Fitting an antibody to a charged helical surface

This site posed a mixed chemical problem: its helices carried many glutamates, interspersed with hydrophobic side chains and a few basic ones. A binder had to cover the greasy patches while giving the neighbouring charges suitable partners. The target was a plasmid stabilization protein from Verrucomicrobiota, possibly a single domain of it.

Target sequence: MLPVVSHPEADEELEAAAQWYEQRQPELGETFLRDFEATLQRVIKNPQRWRLIQGNNRKLNFSRFPYAIVFSIESETIFIKAVMHLHRRPFYWKNRQ

Starting antibody Fv: VH: EVQLQQSGAELVKPGASVKLSCTASGFNIKKYAIHWVKQRPEQGLEWIGRIRPAFDKQKYDPKFQGKATITADTSSNSAYLQLSSLTSEDTAVYYCSRRQTISIADYWGQGTLVTVSA VL: DIQMTQSPSSLSASLGGKVTITCKASQDIDGWLAWYQHKPGKGPRLLIHYADSLQPGIPSRFSGSGSGRDYSFSISNLEPEDIATYYCLQDDTGYTFGGGTKLEIK

Co-folded model of the target and the binder:
């Protein structure tokens, strides 16, 4: 499998969302993180399966939460650009390097 | 570079308590789960528990409920394992590790030997 | 709580050979199973994650498979550096290590 690297703002998005859900209901942040992990495994298994949405960037939606992983494949590395809430402005992450 | 630096070896008496530390560099522990694992030569590896500092939430293997207390201090970027009511069964090497949700990478500390001797 | 039964507890095999180690969970863990290598004096090394996903830098002679409760790990073309103890780990609900398999090469 290819190595995975993440943008610091994607890390922050993941942490903030998980904390927000956990504050709403016990165990909901853990459930969110598990949905992220399952979604990430689907990306890692076949990263080129998922259609390009902008430039070299691809998206895969979570199964249970209104979020997606936004990623690119760069120099034999999967680069996570965002853990995006689906109702945010499209492509707000596009300038992340 | 990502590192987990563990505190030094401990020689302690039965019935005492000990607190082991695990200090992270190269990352913020608030963004990860920090796990503790016990290693005895003839018993193999045993998961003790984990902490998610962002949630201030721990989970323990039932065998270690009441024996182990896992805490974190985000200001010092450190996690801790406290073991109480020590017996010879607690003589082991204890590892901390970072399990990454995004990068699918494990990082392990060097281990801390705890010896419980009368 | 999930129990993991790992078999065998020890193996002896020849260089260039193949070994297979199994783990059985007490309940369905939906593929949330990892395989670790552990050598004395070093921390454990993650080899395989999510039943069959090989970590970067791990040789393809290592493989994993399985689903539900039943999982297998194989090493082909055994090399001297493969002398170690191997563990499965379920990470579906909490963590549970298998009992370990000590591999020796004769």
């Amino acid at each position: 499998m290819l190595p995975v690297v993440s943008h610091p703002e994607a890390d922050e998005e993941l942490e903030a969302a998980a904390q927000w859900y956990e504050q709403r209901q016990p165990e909901l942040g853990e459930t969110f993180l598990r949905d992220f992990e399952a979604t990430l495994q689907r990306v890692i298994k076949n990263p080129q399966r998922w259609r390009l949405i902008q430039g070299n960037n691809r998206k895969l939606n979570f199964s249970r939460f209104p979020y997606a992983i936004v990623f690119s494949i760069e120099s034999e590395t999967i680069f996570i650009k965002a853990v995006m809430h689906l109702h945010r402005r499209p492509f707000y992450w596009k300038n992340r390097q | 570079e990502v590192q987990l630096q563990q505190s030094g070896a401990e020689l302690v008496k039965p019935g005492a308590s000990v607190k082991l530390s695990c200090t992270a560099s190269g990352f913020n522990i608030k963004k990860y789960a920090i796990h503790w694992v016990k290693q005895r030569p003839e018993q193999g590896l045993e998961w003790i528990g984990r902490i998610r500092p962002a949630f201030d939430k721990q989970k323990y293997d039932p065998k270690f409920q009441g024996k182990a207390t896992i805490t974190a201090d985000t200001s010092s970027n450190s996690a801790y394992l406290q073991l109480s009511s020590l017996t010879s069964e607690d003589t082991a090497v204890y590892y901390c590790s970072r399990r990454q949700t995004i990068s699918i990478a494990d990082y392990w500390g060097q281990g801390t030997l705890v010896t419980v001797s009368a | 709580d999930i129990q993991m039964t790992q078999s065998p507890s020890s193996l002896s095999a020849s260089l260039g050979g193949k070994v297979t180690i199994t783990c059985k969970a007490s309940q369905d863990i939906d593929g949330w199973l990892a395989w670790y290598q552990h050598k004395p004096g070093k921390g454990p090394r993650l080899l395989i994650h999510y039943a069959d996903s090989l970590q970067p830098g791990i040789p393809s002679r290592f493989s994993g498979s399985g689903s539900g409760r039943d999982y297998s790990f194989s090493i082909s073309n055994l090399e001297p550096e493969d002398i170690a103890t191997y563990y499965c780990l379920q990470d579906d609900t909490g963590y549970t290590f298998g009992g370990g398999t000590k591999l020796e090469i004769k």

Binder residues are marked HC (heavy chain) or LC (light chain) and numbered sequentially along each chain; unmarked residues belong to the target. All structures and outcomes came from a prediction model and may not match real binding.

The first variant combined HC Ala54→Ser, HC Lys57→Arg and HC Thr101→His, and appeared in the model to improve binding over the starting design. HC Ser54 made a backbone-mediated hydrogen bond with Gln19, which alanine had only grazed. HC Arg57 kept the salt bridge to Glu22 and lay against Pro26, while Glu27 switched to HC Arg50. HC His101 retained threonine's contacts with Phe36 and Glu37, reached Leu33 and hydrogen-bonded to Glu37. No single mutation could be credited, and all three entered the running best.

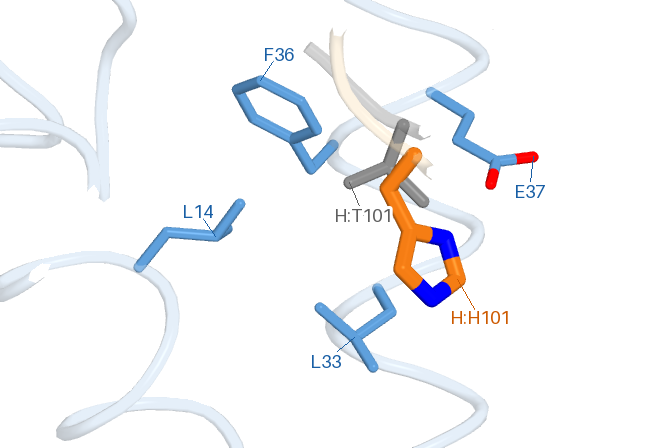
HC Thr101→His near Leu14, Leu33, Phe36 and Glu37, with the old side chain gray, the new one orange and target residues blue. Throughout, dashed lines are the polar contacts of just the one model drawn; the discussion ignores those that don't recur across predictions.

Against the running best, HC Ser54→Asp, HC Ile102→Phe and LC Ser53→Asn were predicted to make a poorer binder. HC Phe102 added Asp11 and Ile80 to isoleucine's contacts, and LC Asn53 reached Met1 while keeping the hydrogen bond to Gln41. HC Asp54 still bonded to Gln19 but placed a negative charge beside Glu15, a plausible source of repulsion.

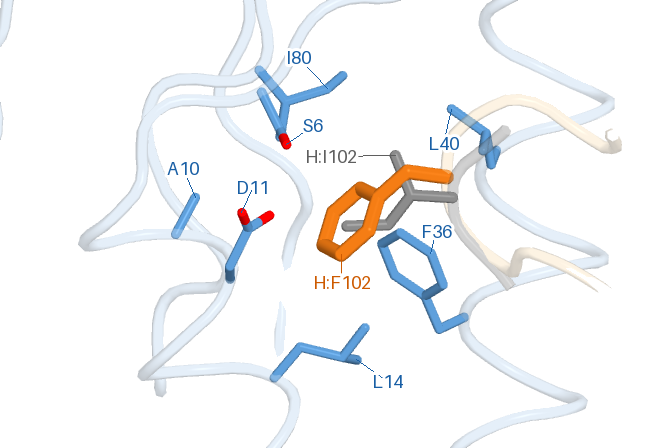
HC Ile102→Phe among Ser6, Asp11, Leu14, Phe36 and Ile80.

According to the model, HC Arg99→Tyr with LC Ser53→Asn likely enhanced binding. Neither residue at HC 99 steadily touched the target. The longer amide of LC Asn53 contacted Met1 and hydrogen-bonded to Lys45 as well as Gln41. Elsewhere, HC Lys59 paired with Glu27, and HC Ile102 shifted from Leu14 and Phe36 toward Leu33. Both mutations were carried forward, their separate contributions unknown.

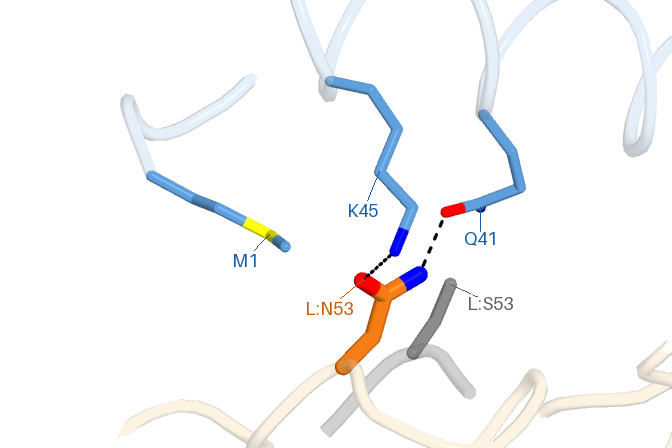
LC Ser53→Asn beside Met1, Gln41 and Lys45.

Under HC Ile102→Phe and LC Asp92→Tyr, the predicted interface became much weaker. HC Ile102 had nestled against Leu33, Arg34 and Glu37; phenylalanine kept the backbone hydrogen bond with Glu37 but traded that packing for Phe36. LC Tyr92 preserved the backbone bond with Arg34. Both variants containing HC Phe102 had fallen behind, suggesting a poor fit for the ring, though it was never tested alone.

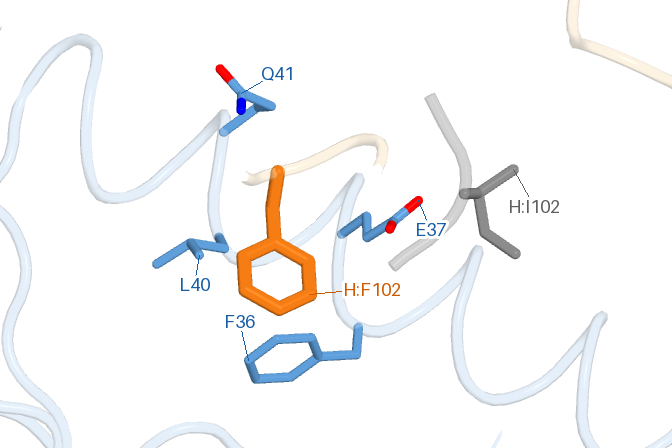
HC Ile102→Phe near Phe36, Glu37, Leu40 and Gln41, with the old binder laid onto the new pose.

HC Gln100→Ser, HC His101→Asp and LC Asp91→Tyr appeared to impair modelled binding severely. HC Ser100 lost glutamine's faint contact with Glu37, while LC Tyr91 kept the backbone bond with Arg34. HC Asp101 left Phe36 and Glu37 and rested against Leu14. A small carboxylate probably suited this hydrophobic, acid-edged patch badly.

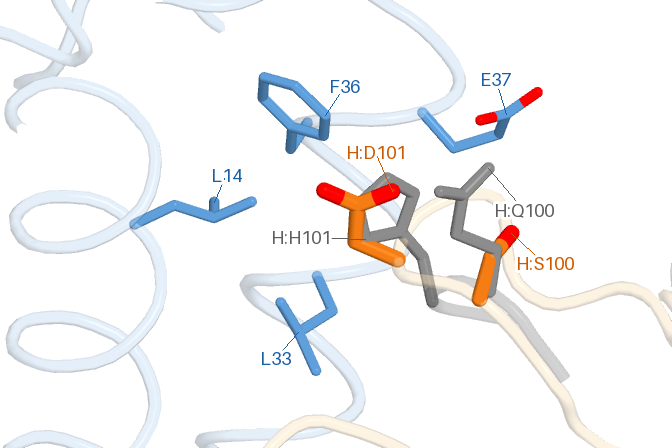
HC His101→Asp and HC Gln100→Ser near Leu14, Leu33, Phe36 and Glu37.

HC Gln100→Tyr, HC His101→Met and LC Asp92→Tyr were predicted to leave the binder about as good as the running best, which stayed in place. Flexible, nonpolar HC Met101 covered Leu14 and Leu33 in addition to Phe36 and Glu37, and HC Tyr100 merely brushed the surface. LC Tyr92 again kept its backbone bond. Its tolerance here pointed toward HC Phe102 in the earlier pairing, unless these new mutations masked a cost.

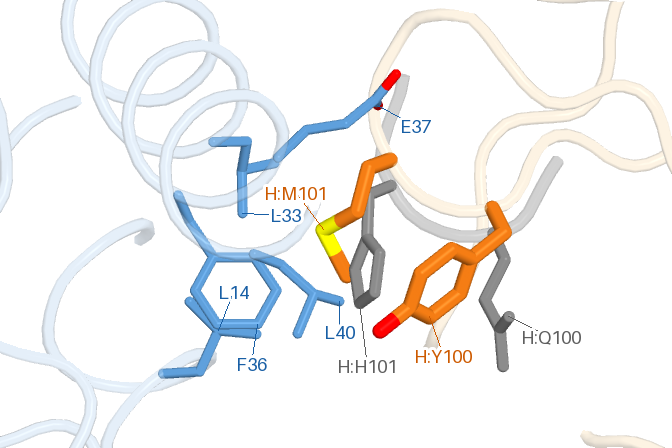
HC His101→Met and HC Gln100→Tyr near Leu14, Leu33, Phe36 and Glu37.

By the model's account, HC Lys59→Arg, LC Asp52→Ser and LC Asn53→Ser likely had little effect on binding, and were not kept. HC Arg59 gave up the salt bridge to Glu27, and LC Ser52 the one to Lys45. LC Ser53 held only Gln41. These peripheral pairings may have been worth little, as often happens when water competes for charged groups.

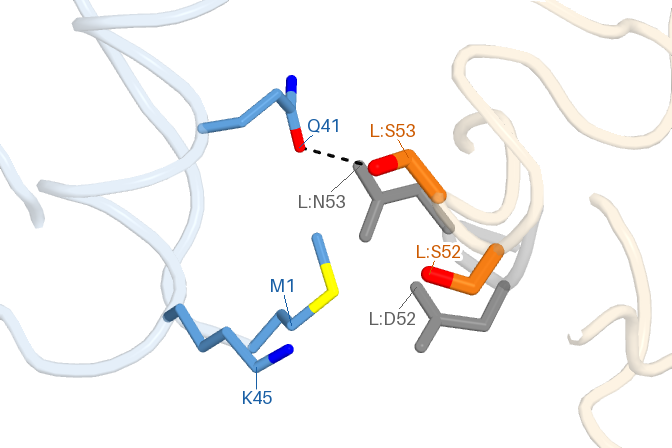
LC Asn53→Ser and LC Asp52→Ser near Met1, Gln41 and Lys45.

With HC Ser54→Glu and HC Gln100→Thr, the computed interface weakened sharply. HC Glu54 lost the bond with Gln19 and brought its charge close to Glu15, while HC Thr100 no longer reached Glu37. Both acids tried at HC 54 accompanied losses, consistent with repulsion, although neither was isolated.

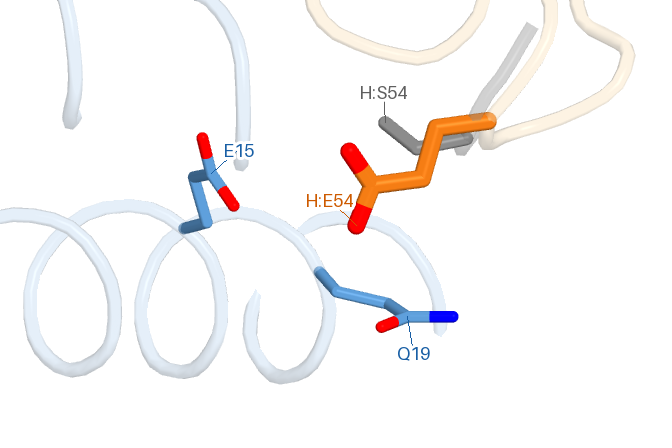
HC Ser54→Glu beside Glu15 and Gln19.

HC Phe55→Tyr, LC Trp32→Leu and LC Tyr50→Phe appeared in the prediction to damage binding greatly. HC Phe55 had spanned Ala18, Gln19, Glu22, Gly29, Glu30 and Leu33. Tyrosine hydrogen-bonded to Glu30 but stayed packed only against Gln19 and Glu22. LC Leu32 scarcely reached Arg34, whereas the broad tryptophan ring had covered both Arg34 and Glu37. LC Phe50 still met Gln41, so lost packing at the other two positions seemed the likelier cause.

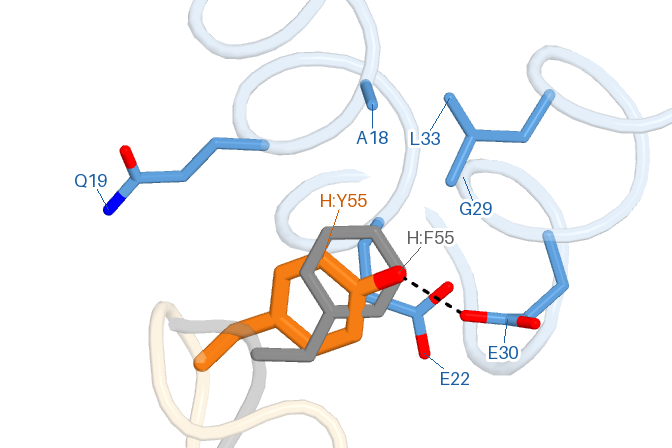
HC Phe55→Tyr among Ala18, Gln19, Glu22, Gly29, Glu30 and Leu33.

HC Phe55→Leu alone was predicted to give a poorer binder than the running best. Leucine retained Ala18, Gln19 and Glu22 but fell short of Gly29, Glu30 and Leu33. Hydrophobicity was apparently insufficient; the patch seemed to prefer a flat, nonpolar ring.

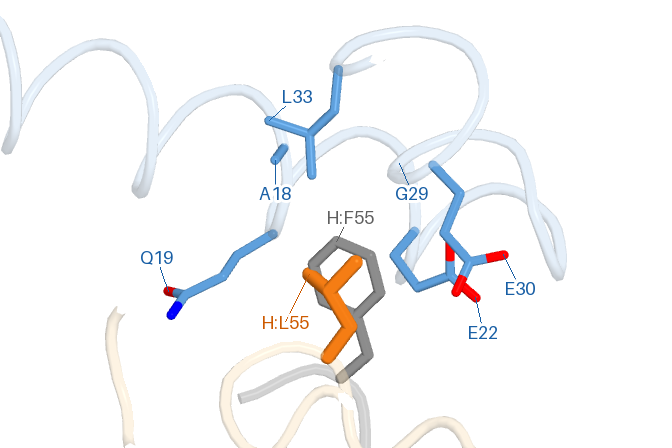
HC Phe55→Leu among Ala18, Gln19, Glu22, Gly29, Glu30 and Leu33.

The model indicated that HC His101→Leu with LC Tyr50→Ser likely diminished binding. HC Leu101 preserved the contacts with Phe36 and Glu37, but little LC Ser50 hardly touched Gln41. Removing the ring that had covered Gln41 may have been the cost, though HC Ile102 also lost its packing against Glu37.

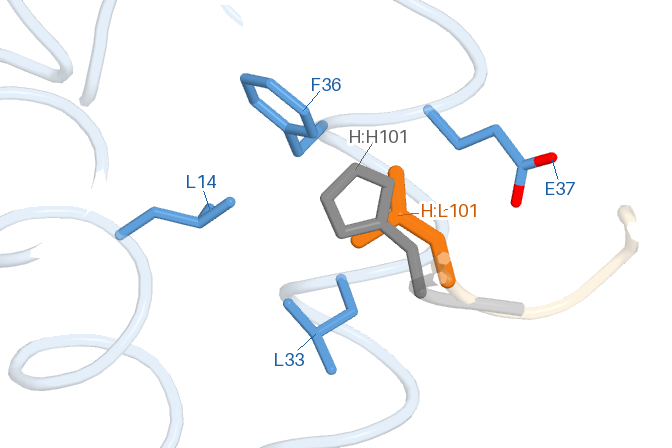
HC His101→Leu near Leu14, Leu33, Phe36 and Glu37.

Under HC Phe55→Leu and LC Asp52→Ser, the interface was expected to become weaker. Leucine again covered only part of the ring's footprint, and serine gave up the salt bridge to Lys45. The leucine, already unfavourable alone, could have accounted for this result.

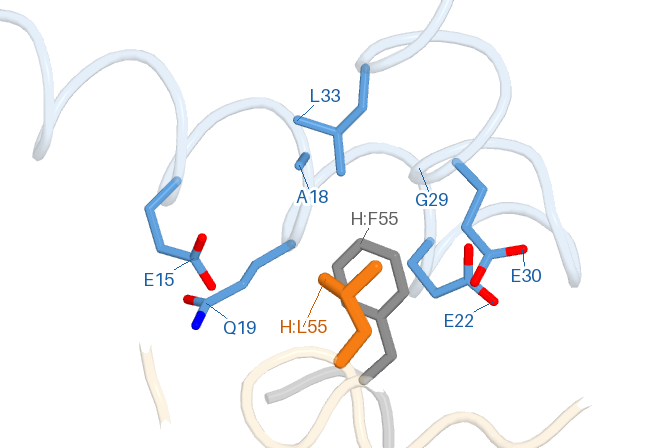
HC Phe55→Leu near Ala18, Gln19, Glu22, Gly29, Glu30 and Leu33.

LC Asp91→Asn appeared to improve predicted binding and joined the running best. The backbone hydrogen bond with Arg34 persisted and HC Phe55 lost touch with Leu33, so the contacts did not explain the gain. Removing a negative charge without adding bulk may have helped against this acidic surface.

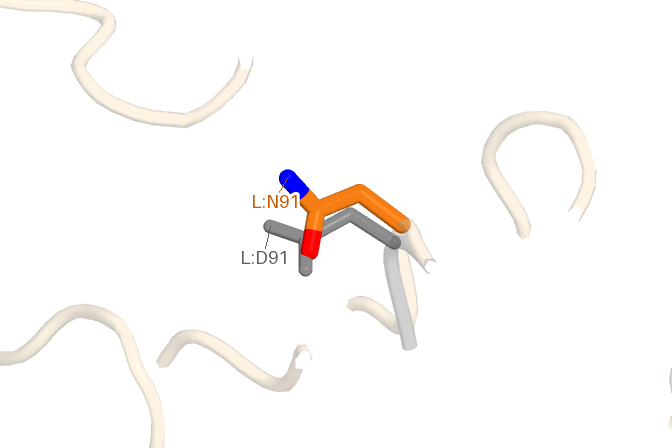
LC Asp91→Asn, with no target residue close enough to be drawn.

Compared with that design, HC Asn28→Thr and HC Phe55→Leu were predicted to yield a poorer binder. HC 28 made no lasting target contact in either form. HC Leu55 missed Gly29, and the salt bridge between HC Arg50 and Glu27 disappeared.

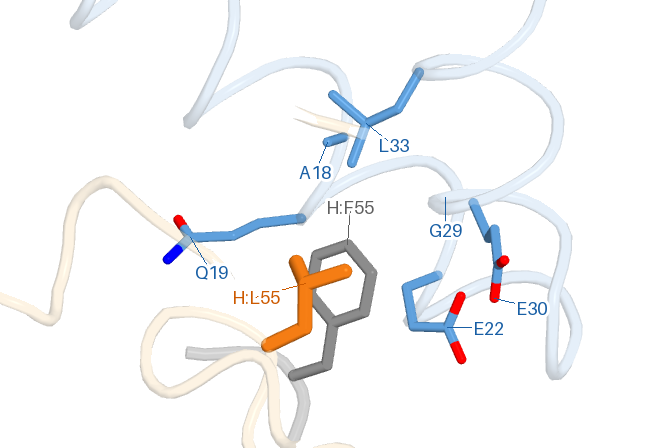
HC Phe55→Leu near Ala18, Gln19, Glu22 and Gly29.

In the model, HC Tyr32→Phe, HC Phe55→Leu and HC Gln58→Ile likely reduced binding. Neither HC 32 nor HC 58 engaged the target, before or after. HC Leu55 matched phenylalanine's partners this time, although perhaps less snugly. HC Arg57 gained a salt bridge to Glu27, but HC Arg50 lost its bridge to that residue and HC Arg52 its bridge to Glu30.

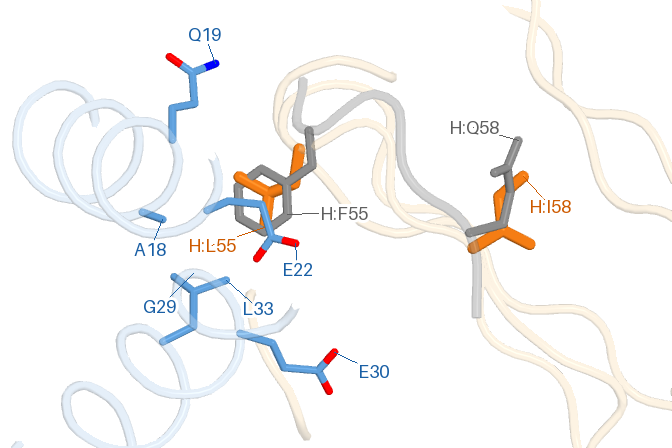
HC Phe55→Leu and HC Gln58→Ile near Ala18, Gln19, Glu22, Gly29 and Glu30.

The best design overall carried HC Ala54→Ser, HC Lys57→Arg, HC Arg99→Tyr, HC Thr101→His, LC Ser53→Asn and LC Asp91→Asn. It was predicted to bind far better than the start, with a confidently modelled interface.

Final sequence: VH: EVQLQQSGAELVKPGASVKLSCTASGFNIKKYAIHWVKQRPEQGLEWIGRIRPSFDRQKYDPKFQGKATITADTSSNSAYLQLSSLTSEDTAVYYCSRYQHISIADYWGQGTLVTVSA VL: DIQMTQSPSSLSASLGGKVTITCKASQDIDGWLAWYQHKPGKGPRLLIHYADNLQPGIPSRFSGSGSGRDYSFSISNLEPEDIATYYCLQNDTGYTFGGGTKLEIK

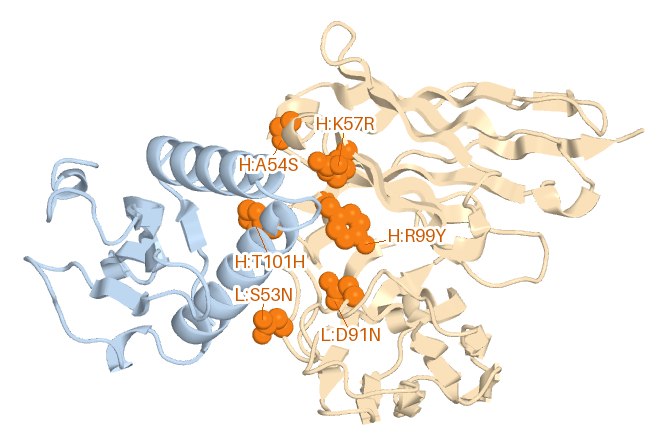
The final complex, with the target pale blue, the binder pale orange and side chains that differ from the start as orange spheres.

For this target, the predictions favored hydrophobic packing framed by complementary charge. Basic residues at HC 50, 52, 57 and 59 met Glu22, Glu27 and Glu30, beside a small neutral residue at HC 54 and phenylalanine at HC 55. Histidine, or possibly methionine, at HC 101 and isoleucine at HC 102 covered the region around Leu33, Phe36 and Glu37. On the light chain, the preferred designs kept large rings at LC 32 over Arg34 and at LC 50 over Gln41, with asparagine at LC 53 and LC 91; the salt bridge to Lys45 seemed more negotiable.

The clearest evidence, from mutations tested alone, favored phenylalanine over leucine at HC 55 and asparagine over aspartate at LC 91. More tentatively, the predictions argued against acids at HC 54 or HC 101, phenylalanine at HC 102, tyrosine at HC 55 or LC 91, and shrinking the light-chain rings.